An aspartate closes a run of four acidic residues in a loop of the target, small ubiquitin-related modifier (SUMO), just before the chain enters a strand. This is the site where a nanobody (VHH) is modelled, using its CDR1 and CDR3 loops. Every structure here is a prediction, and every outcome is inferred from those predictions rather than measured.

Target sequence: MSDQEAKPSTEDLGDKKEGEYIKLKVIGQDSSEIHFKVKMTTHLKKLKESYCQRQGVPMNSLRFLFEGQRIADNHTPKELGMEEEDVIEVYQEQTGGHSTI

Starting nanobody: QVQLQESGGGLVQPGGSLRLSCAASGFISDRRALNWVRQAPGEGREWVSSIRLADGTTYYADSVKGRFTIARDNVKNTLYLLMDSLKSDDTAVYYCARGRPSYLGRVRFFSSWGQGTQVTVSS

Predicted complex (target, then binder):
Amino acid sequence: MSDQEAKPSTEDLGDKKEGEYIKLKVIGQDSSEIHFKVKMTTHLKKLKESYCQRQGVPMNSLRFLFEGQRIADNHTPKELGMEEEDVIEVYQEQTGGHSTI
Amino acid sequence: QVQLQESGGGLVQPGGSLRLSCAASGFISDRRALNWVRQAPGEGREWVSSIRLADGTTYYADSVKGRFTIARDNVKNTLYLLMDSLKSDDTAVYYCARGRPSYLGRVRFFSSWGQGTQVTVSS
């Protein structure tokens, strides 16, 4: 299991660089807010999986956006230019078709 | 880590003026915007004004246009809010916060909040 969940600061233990992890705010459609600590170089798939598990929904039922850009599973905070306390918005994945029934 | 600290609040009569300051410590990327937000008693947070750091473009809520001016001193790393023609409904705690230009006005997306400074407009 990834360790992207929020946890006590490792800086208090004195053996890790402070800038290796950032806190991201994941905000759902109901304005609920869940915080994750992630490494700048870690694939965001683990954050997406953890969020979906907490919500009790399948991985492919939600889309995750940063500044309007969809977050792919292999994106990292570093390559997206994310910083401490940045926001990820979560939406229901749109169905591809329109159905009256 | 970015830390913001507001100051300059106080009690003022209607029609009066105040200048708020927000001292910033730490690096703030020019991809960011700095923001003033206020919260009146018992109300939600209301966006007031922003300045985009890349080019200095300023933005104002309709409720304060023409009365408030946002400015930044890059040498002192300080954000200002010059408030003129104050009205009783400007009474609030004023915060500065870090954001991104793409989320202008979306207060829930702001970060690095200061502690706030109280502004009270009362005769």
């Amino acid at each position: 299991m990834s360790d992207q969940e929020a946890k006590p600061s490792t800086e208090d233990l004195g053996d890790k660089k402070e800038g290796e992890y950032i806190k991201l705010k994941v905000i759902g459609q109901d304005s609920s807010e869940i915080h994750f600590k992630v490494k700048m170089t870690t694939h965001l798939k683990k954050l997406k999986e953890s969020y979906c598990q907490r919500q009790g929904v399948p991985m492919n039922s939600l889309r995750f956006l940063f500044e309007g850009q969809r977050i792919a599973d292999n994106h990292t905070p570093k390559e997206l230019g994310m910083e401490e306390e940045d926001v990820i918005e979560v939406y229901q994945e749109q169905t591809g078709g329109h159905s009256t029934i | 880590q970015v830390q913001l600290q507001e100051s300059g609040g106080g009690l003022v009569q209607p029609g009066g003026s105040l200048r708020l300051s927000c001292a910033a410590s730490g690096f703030i990327s020019d991809r960011r915007a700095l923001n003033w937000v206020r919260q009146a008693p018992g109300e939600g947070r209301e966006w007031v004004s922003s300045i985009r750091l890349a080019d200095g473009t300023t933005y104002y809520a309709d409720s304060v246009k023409g009365r408030f001016t946002i400015a930044r001193d890059n040498v002192k790393n300080t954000l200002y809010l010059l408030m003129d023609s104050l009205k009783s409904d400007d009474t609030a705690v004023y915060y500065c916060a870090r954001g991104r230009p793409s989320y202008l006005g979306r207060v829930r997306f702001f970060s690095s909040w200061g502690q706030g400074t109280q502004v009270t407009v009362s005769s």

Residues are numbered sequentially along each chain, not by an antibody scheme. Each step mutates the current lead, initially the starting nanobody, and is judged against it.

Step 1. What happens when Y103G removes an aromatic side chain from CDR3?

Result: Predicted binding is greatly reduced. Binder Tyr103 only grazes target Phe66 and Glu67, yet the glycine variant cannot be placed on the target with confidence. Such light contacts do not explain the loss. The ring may support the loop's shape, or glycine may make the backbone too flexible.

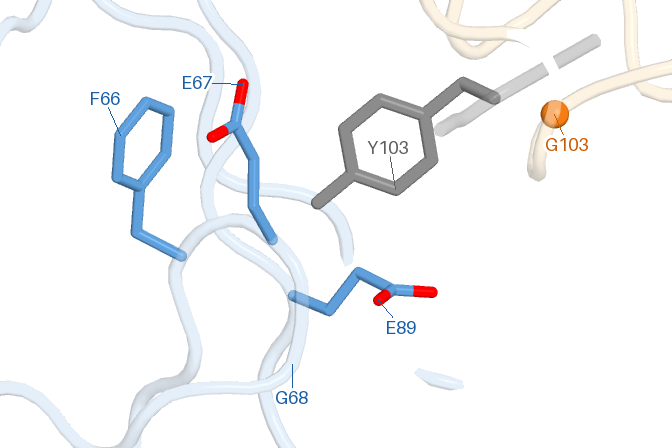
Y103G near target Phe66 and Glu67, with the old side chain in gray, the new residue in orange and target residues in blue. Throughout, dashed lines are the polar contacts of just the one model drawn; the text counts only contacts that most of the models share.

Step 2. How does CDR1 respond to R31K/R32Y, which turns neighbouring arginines into lysine and tyrosine?

Result: This is a far poorer predicted binder. Binder Arg31 just brushes target Leu80 and Gly81, while binder Arg32 forms salt bridges with target Glu83 and Asp86. The variant has no reliable pose. Tyrosine cannot replace a positive charge against the acidic loop, which makes R32Y the likelier cause, although this step does not separate the mutations.

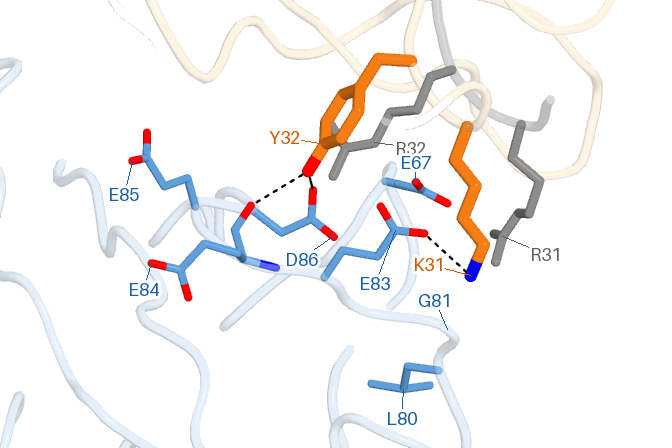
R31K/R32Y beside target Leu80, Gly81, Glu83 and Asp86.

Step 3. What if R100S/F109V shortens two large CDR3 side chains?

Result: The pair is predicted to diminish binding sharply. In the lead, Arg100 forms salt bridges with target Glu67 and Asp86 and a hydrogen bond to the backbone of target Gly81. Binder Phe109 rests against target Ile27, Val87 and Glu89. Serine lacks the charge and valine the broad ring, and no convincing complex emerges. Either loss could be responsible.

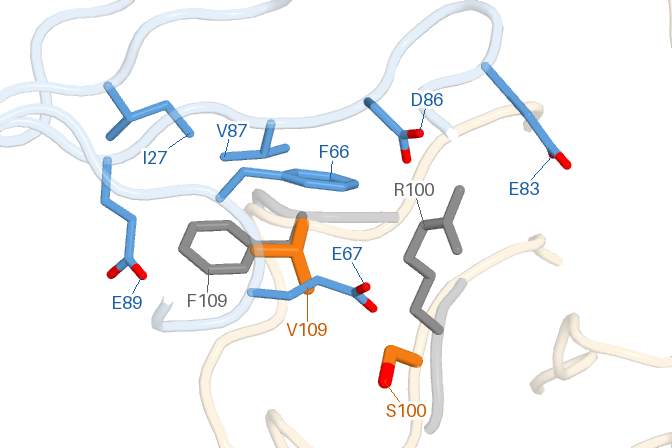
R100S/F109V laid onto the lead's pose, with target Ile27, Glu67, Asp86 and Val87.

Step 4. With target Glu89 close by, what does a positive charge from F109R do?

Result: Predicted binding falls steeply. The binder's ring no longer covers target Ile27 and Val87, and the nanobody's placement becomes uncertain. Arginine could in principle pair with the glutamate, but its charged tip probably suits this largely nonpolar patch poorly. Even an acidic site has places where extra positive charge is unwelcome.

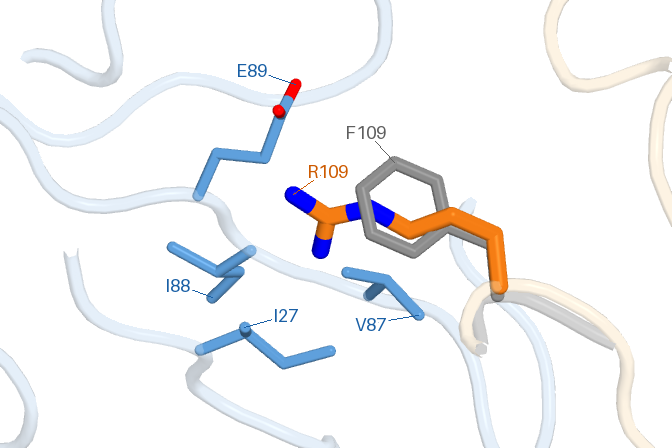
F109R superimposed on the lead's pose, near target Ile27, Val87 and Glu89.

Step 5. How does a small, neutral amide fare at the same position, in F109N?

Result: The variant is a poorer predicted binder. Binder Asn109 still lies against target Val87, but loses the phenylalanine's contacts with target Ile27 and Glu89. A shorter, polar side chain presumably buries less of the hydrophobic surface on these strands.

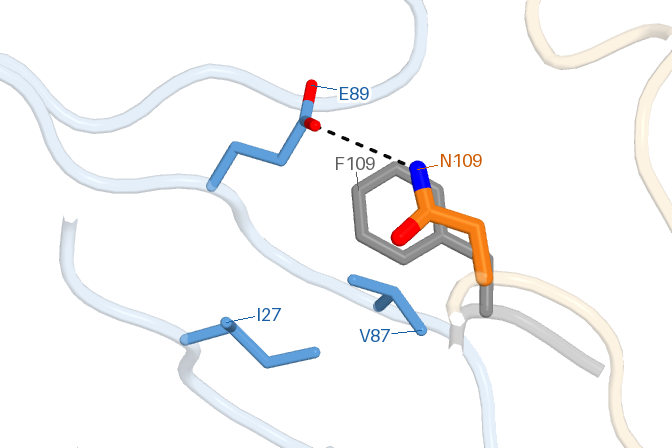
F109N facing target Ile27, Val87 and Glu89.

Step 6. What comes of R31K/S112N, with one mutation in CDR1 and one in CDR3?

Result: Predicted binding is improved, and both mutations pass into the current lead. Where binder Arg31 only skimmed target Leu80 and Gly81, its lysine replacement forms a salt bridge with target Glu83. Binder Asn112, like the serine before it, hardly meets target Glu85. Elsewhere, binder Tyr103 gains a hydrogen bond to target Asp86. The new polar contacts plausibly explain the gain, though neither mutation is tested alone. Lysine is evidently tolerated here, which adds to the suspicion of R32Y in step 2.

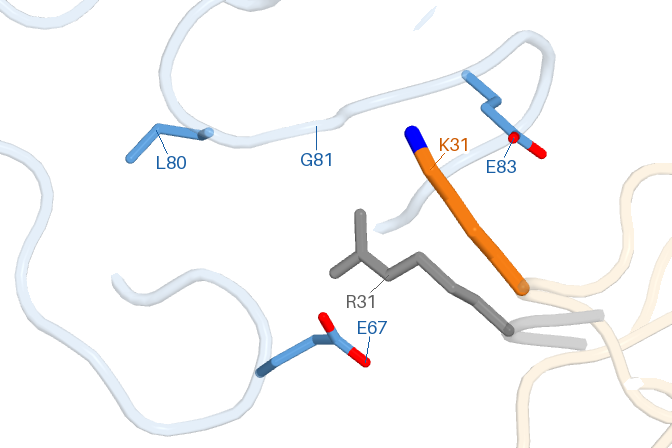
R31K alongside target Leu80, Gly81 and Glu83.

Step 7. How does Y103G behave in this new background?

Result: It is again predicted to diminish binding severely. Binder Tyr103 now hydrogen-bonds to target Asp86 and to the backbone of target Val87, while also leaning on that valine. Glycine has no side chain to do this work, and the variant finds no dependable pose. The same outcome in both backgrounds suggests that the tyrosine supports the loop as well as touching the target.

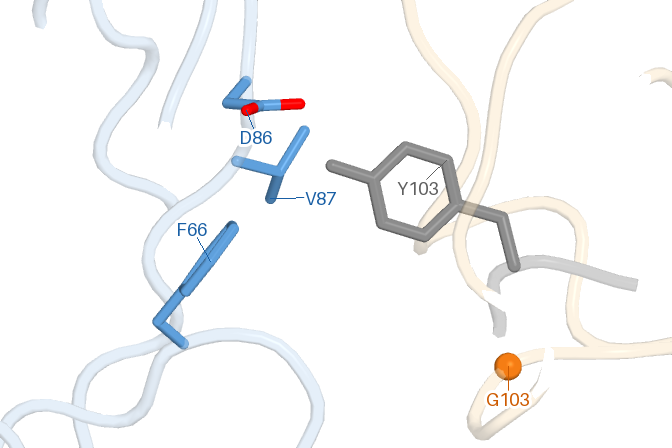
Y103G with target Phe66, Asp86 and Val87.

Step 8. What is the effect of R106Y/S111A, which adds a ring at one CDR3 position and removes a hydroxyl at another?

Result: The design is a much poorer predicted binder. The lead's Arg106 forms a salt bridge with target Glu89, and its Ser111 sits against target Glu85. With tyrosine and alanine, no trustworthy arrangement is found. Losing the charge pair is a reasonable explanation, but the serine's share is unknown.

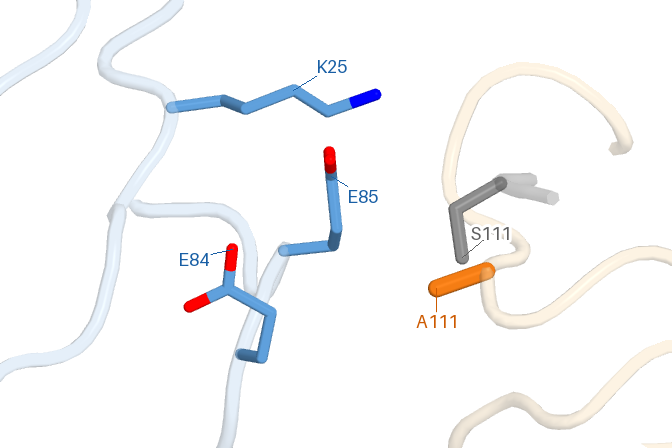
S111A near target Lys25, Glu84 and Glu85.

Step 9. Suppose the ring goes to the other position, in R106G/S111Y. What then?

Result: Predicted binding is strongly reduced. Glycine cannot keep the salt bridge to target Glu89, and tyrosine puts bulk where a small serine met target Glu85. The complex is too uncertain to show new contacts. This step and the previous one both remove the charge at binder position 106, a possible common cause, although crowding or a looser loop could also contribute.

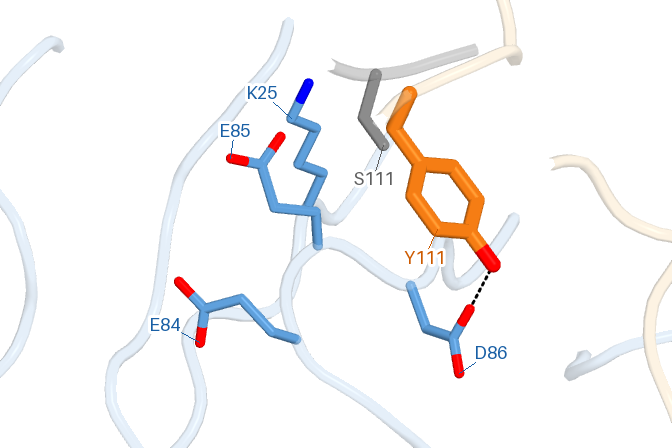
S111Y next to target Lys25, Glu84, Glu85 and Asp86.

Step 10. Glutamine reaches farther than asparagine, so where does F109Q stand?

Result: It is a far poorer predicted binder than the current lead. Binder Gln109 keeps contact with target Val87 and makes a hydrogen bond to target Glu89, but gives up the ring's packing against target Ile27. An exposed hydrogen bond competes with water, and this one apparently cannot repay the loss of hydrophobic contact. That reading also fits the arginine and asparagine variants.

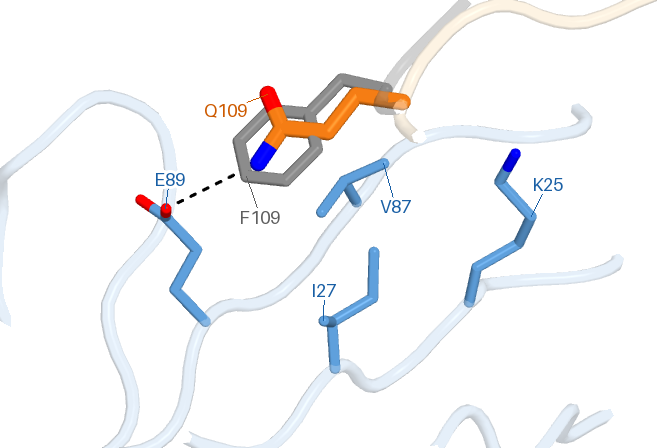
F109Q among target Lys25, Ile27, Val87 and Glu89.

Step 11. What follows when R32Y/S102T puts tyrosine in CDR1 and adds a methyl group in CDR3?

Result: Together they are predicted to diminish binding greatly. Binder Arg32 pairs with target Glu83 and Asp86 and, in this lead, also hydrogen-bonds to the backbone of target Glu84. Binder Ser102 nestles against target Glu67 and hydrogen-bonds to it. The variant cannot be positioned reliably, and because both mutations alter contacting residues, the effect cannot be assigned to either from this step.

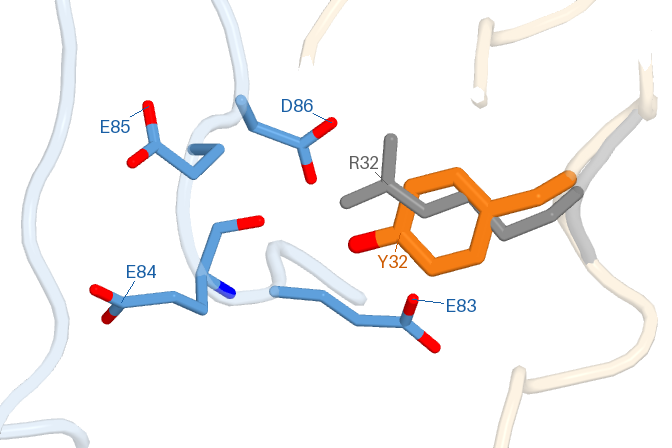
R32Y placed on the lead's pose, beside target Glu83, Glu84, Glu85 and Asp86.

Step 12. Does it matter which basic residue CDR3 carries, as R106K asks?

Result: The mutation is predicted to boost binding, and this variant becomes the current lead. Binder Lys106 forms a salt bridge with target Glu89 just as arginine did, so the contacts do not explain the gain. Lysine's compact charged group may simply fit the local geometry better.

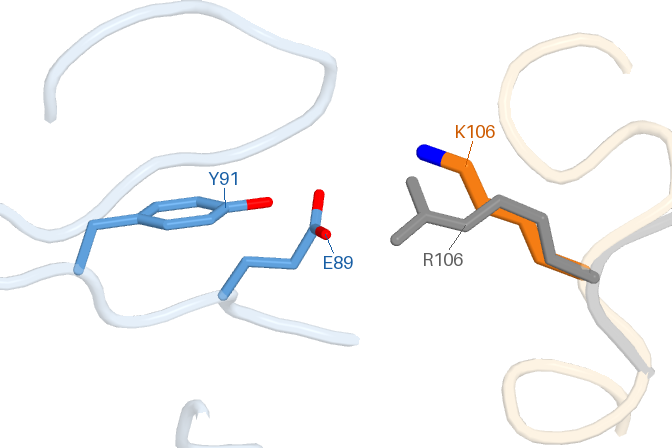
R106K with target Glu89 and Tyr91.

Step 13. What about R32Y/K106R, combining the CDR1 tyrosine with a return to arginine in CDR3?

Result: Predicted binding is reduced by a wide margin. The lead's Arg32 bridges to target Glu83 and Asp86 and its Lys106 to target Glu89, whereas the variant has no credible pose. Reversing step 12 probably costs something, but arginine at binder position 106 was compatible with a defined complex earlier. Suspicion therefore falls mainly on R32Y, which has fared badly with every partner mutation.

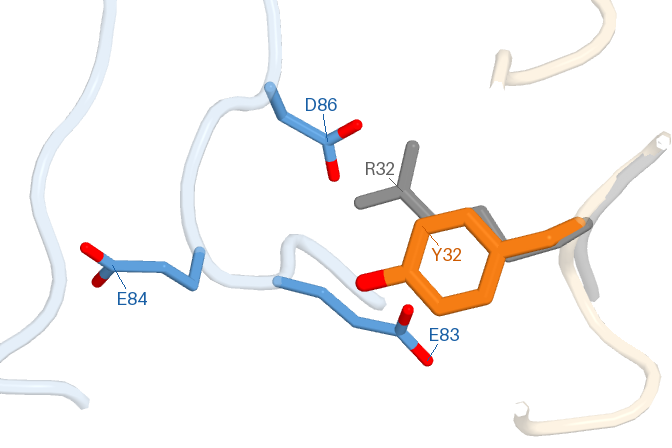
R32Y overlaid on the lead's pose, with target Glu83, Glu84 and Asp86.

Step 14. How does the interface take R100Y, an exchange of one large CDR3 side chain for another?

Result: The exchange gives a much poorer predicted binder. Binder Arg100 links target Glu67 and Asp86 through salt bridges, lies against that aspartate and hydrogen-bonds to the backbone of target Gly81. With tyrosine, no clear binding mode remains. Size alone seems insufficient between these carboxylates, where arginine supplies both positive charge and a spread of hydrogen-bond donors.

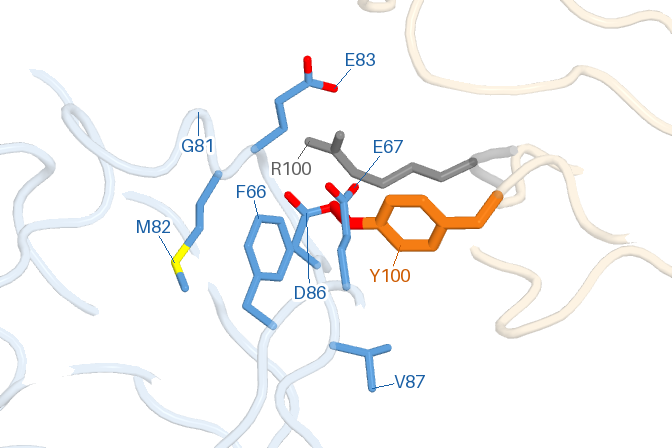
R100Y amid target Glu67, Gly81, Glu83 and Asp86.

Step 15. What if R100D/S102K makes that position acidic and places a positive charge two residues along?

Result: Predicted binding drops sharply. The lead engages target Glu67 through both Arg100 and Ser102, and the variant yields no pose secure enough to interpret. Binder Asp100 would probably be repelled by target Glu67 and Asp86, while lysine may be too long for the serine's place. Their separate effects are unresolved.

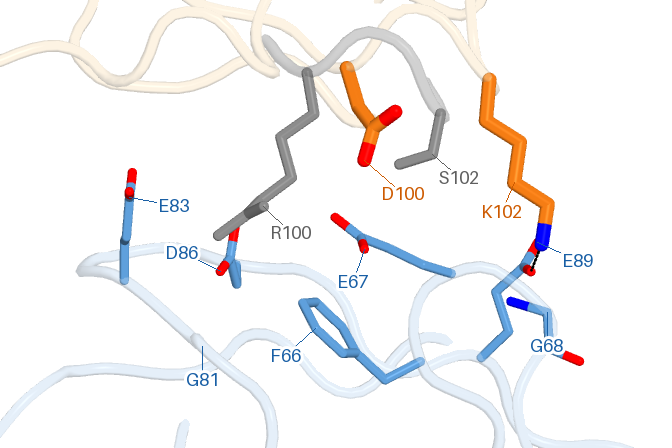
R100D/S102K near target Glu67, Gly81 and Asp86.

Step 16. What does S102T do on its own?

Result: This small mutation is predicted to diminish binding heavily. Threonine retains a hydroxyl like the one binder Ser102 offers target Glu67, yet the nanobody can no longer be placed with assurance. The added methyl may crowd a close contact or turn the hydroxyl away. S102T could therefore account for step 11 by itself, so that step says little about R32Y.

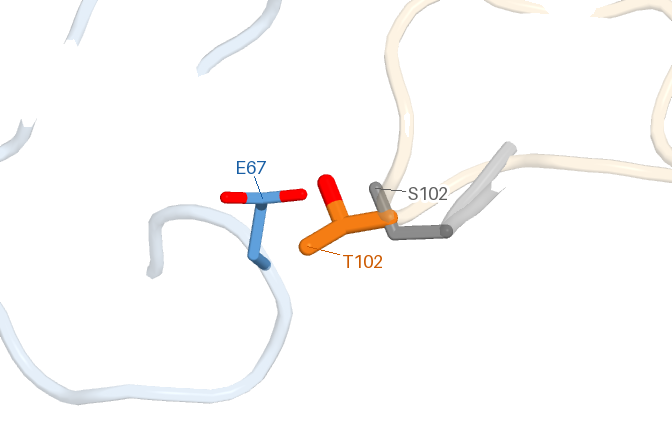
S102T set onto the lead's pose, beside target Glu67.

Step 17. How does an aromatic ring fare next door to binder Phe109, in R108F?

Result: The variant is a far poorer predicted binder. In the current lead, Arg108 lies along target Ser31, hydrogen-bonds to its backbone and forms a salt bridge with target Glu33. Phenylalanine could offer packing but neither polar interaction, which may be why no well-defined complex appears.

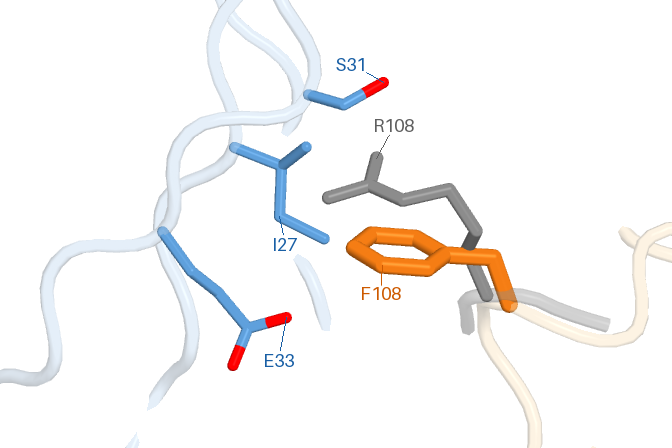
R108F facing target Ile27, Ser31 and Glu33.

Step 18. And what if that ring carries a hydroxyl, in R108Y?

Result: Predicted binding is again greatly reduced. Tyrosine can donate a hydrogen bond, but it cannot reproduce the salt bridge to target Glu33, and its rigid ring may not reach the backbone of target Ser31 as arginine does. Its pose is unresolved. Both aromatic variants suggest that this position needs a flexible, positively charged side chain.

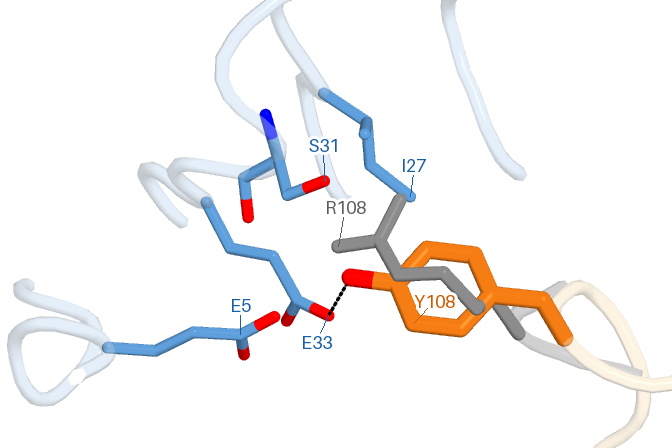
R108Y with target Glu5, Ile27, Ser31 and Glu33.

The best design overall is the lead from step 12, carrying R31K/R106K/S112N. It is a far better predicted binder than the starting nanobody, and its interface is modelled with moderate confidence.

Final nanobody: QVQLQESGGGLVQPGGSLRLSCAASGFISDKRALNWVRQAPGEGREWVSSIRLADGTTYYADSVKGRFTIARDNVKNTLYLLMDSLKSDDTAVYYCARGRPSYLGKVRFFSNWGQGTQVTVSS

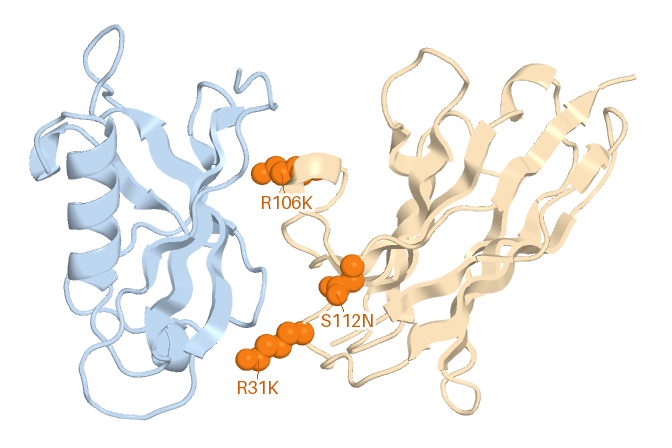
The final complex, with the target in pale blue, the binder in pale orange and side chains that differ from the start as orange spheres.

What, then, does this target want from a binder? The predictions favor positive charges placed precisely against its acidic residues. Binder Arg100 spans target Glu67 and Asp86, and binder Arg108 reaches target Ser31 and Glu33, with single mutations supporting both choices. Binder Arg32 engages target Glu83 and Asp86, though its importance is inferred only from paired mutations. Lysine is preferred to arginine at binder position 106, opposite target Glu89. Lysine also suits binder position 31, near target Glu83, with the caveat that its gain comes together with S112N.

Among these charges, the predictions favor three uncharged binder residues: Phe109 as a hydrophobic cover for target Ile27 and Val87, Tyr103 as a hydrogen-bonding ring at target Asp86 and Val87, and a small Ser102 against target Glu67. They disfavor trading the contacting arginines for aromatic rings, putting polar or charged side chains at binder position 109, cutting position 103 down to glycine, or adding even a methyl group at position 102.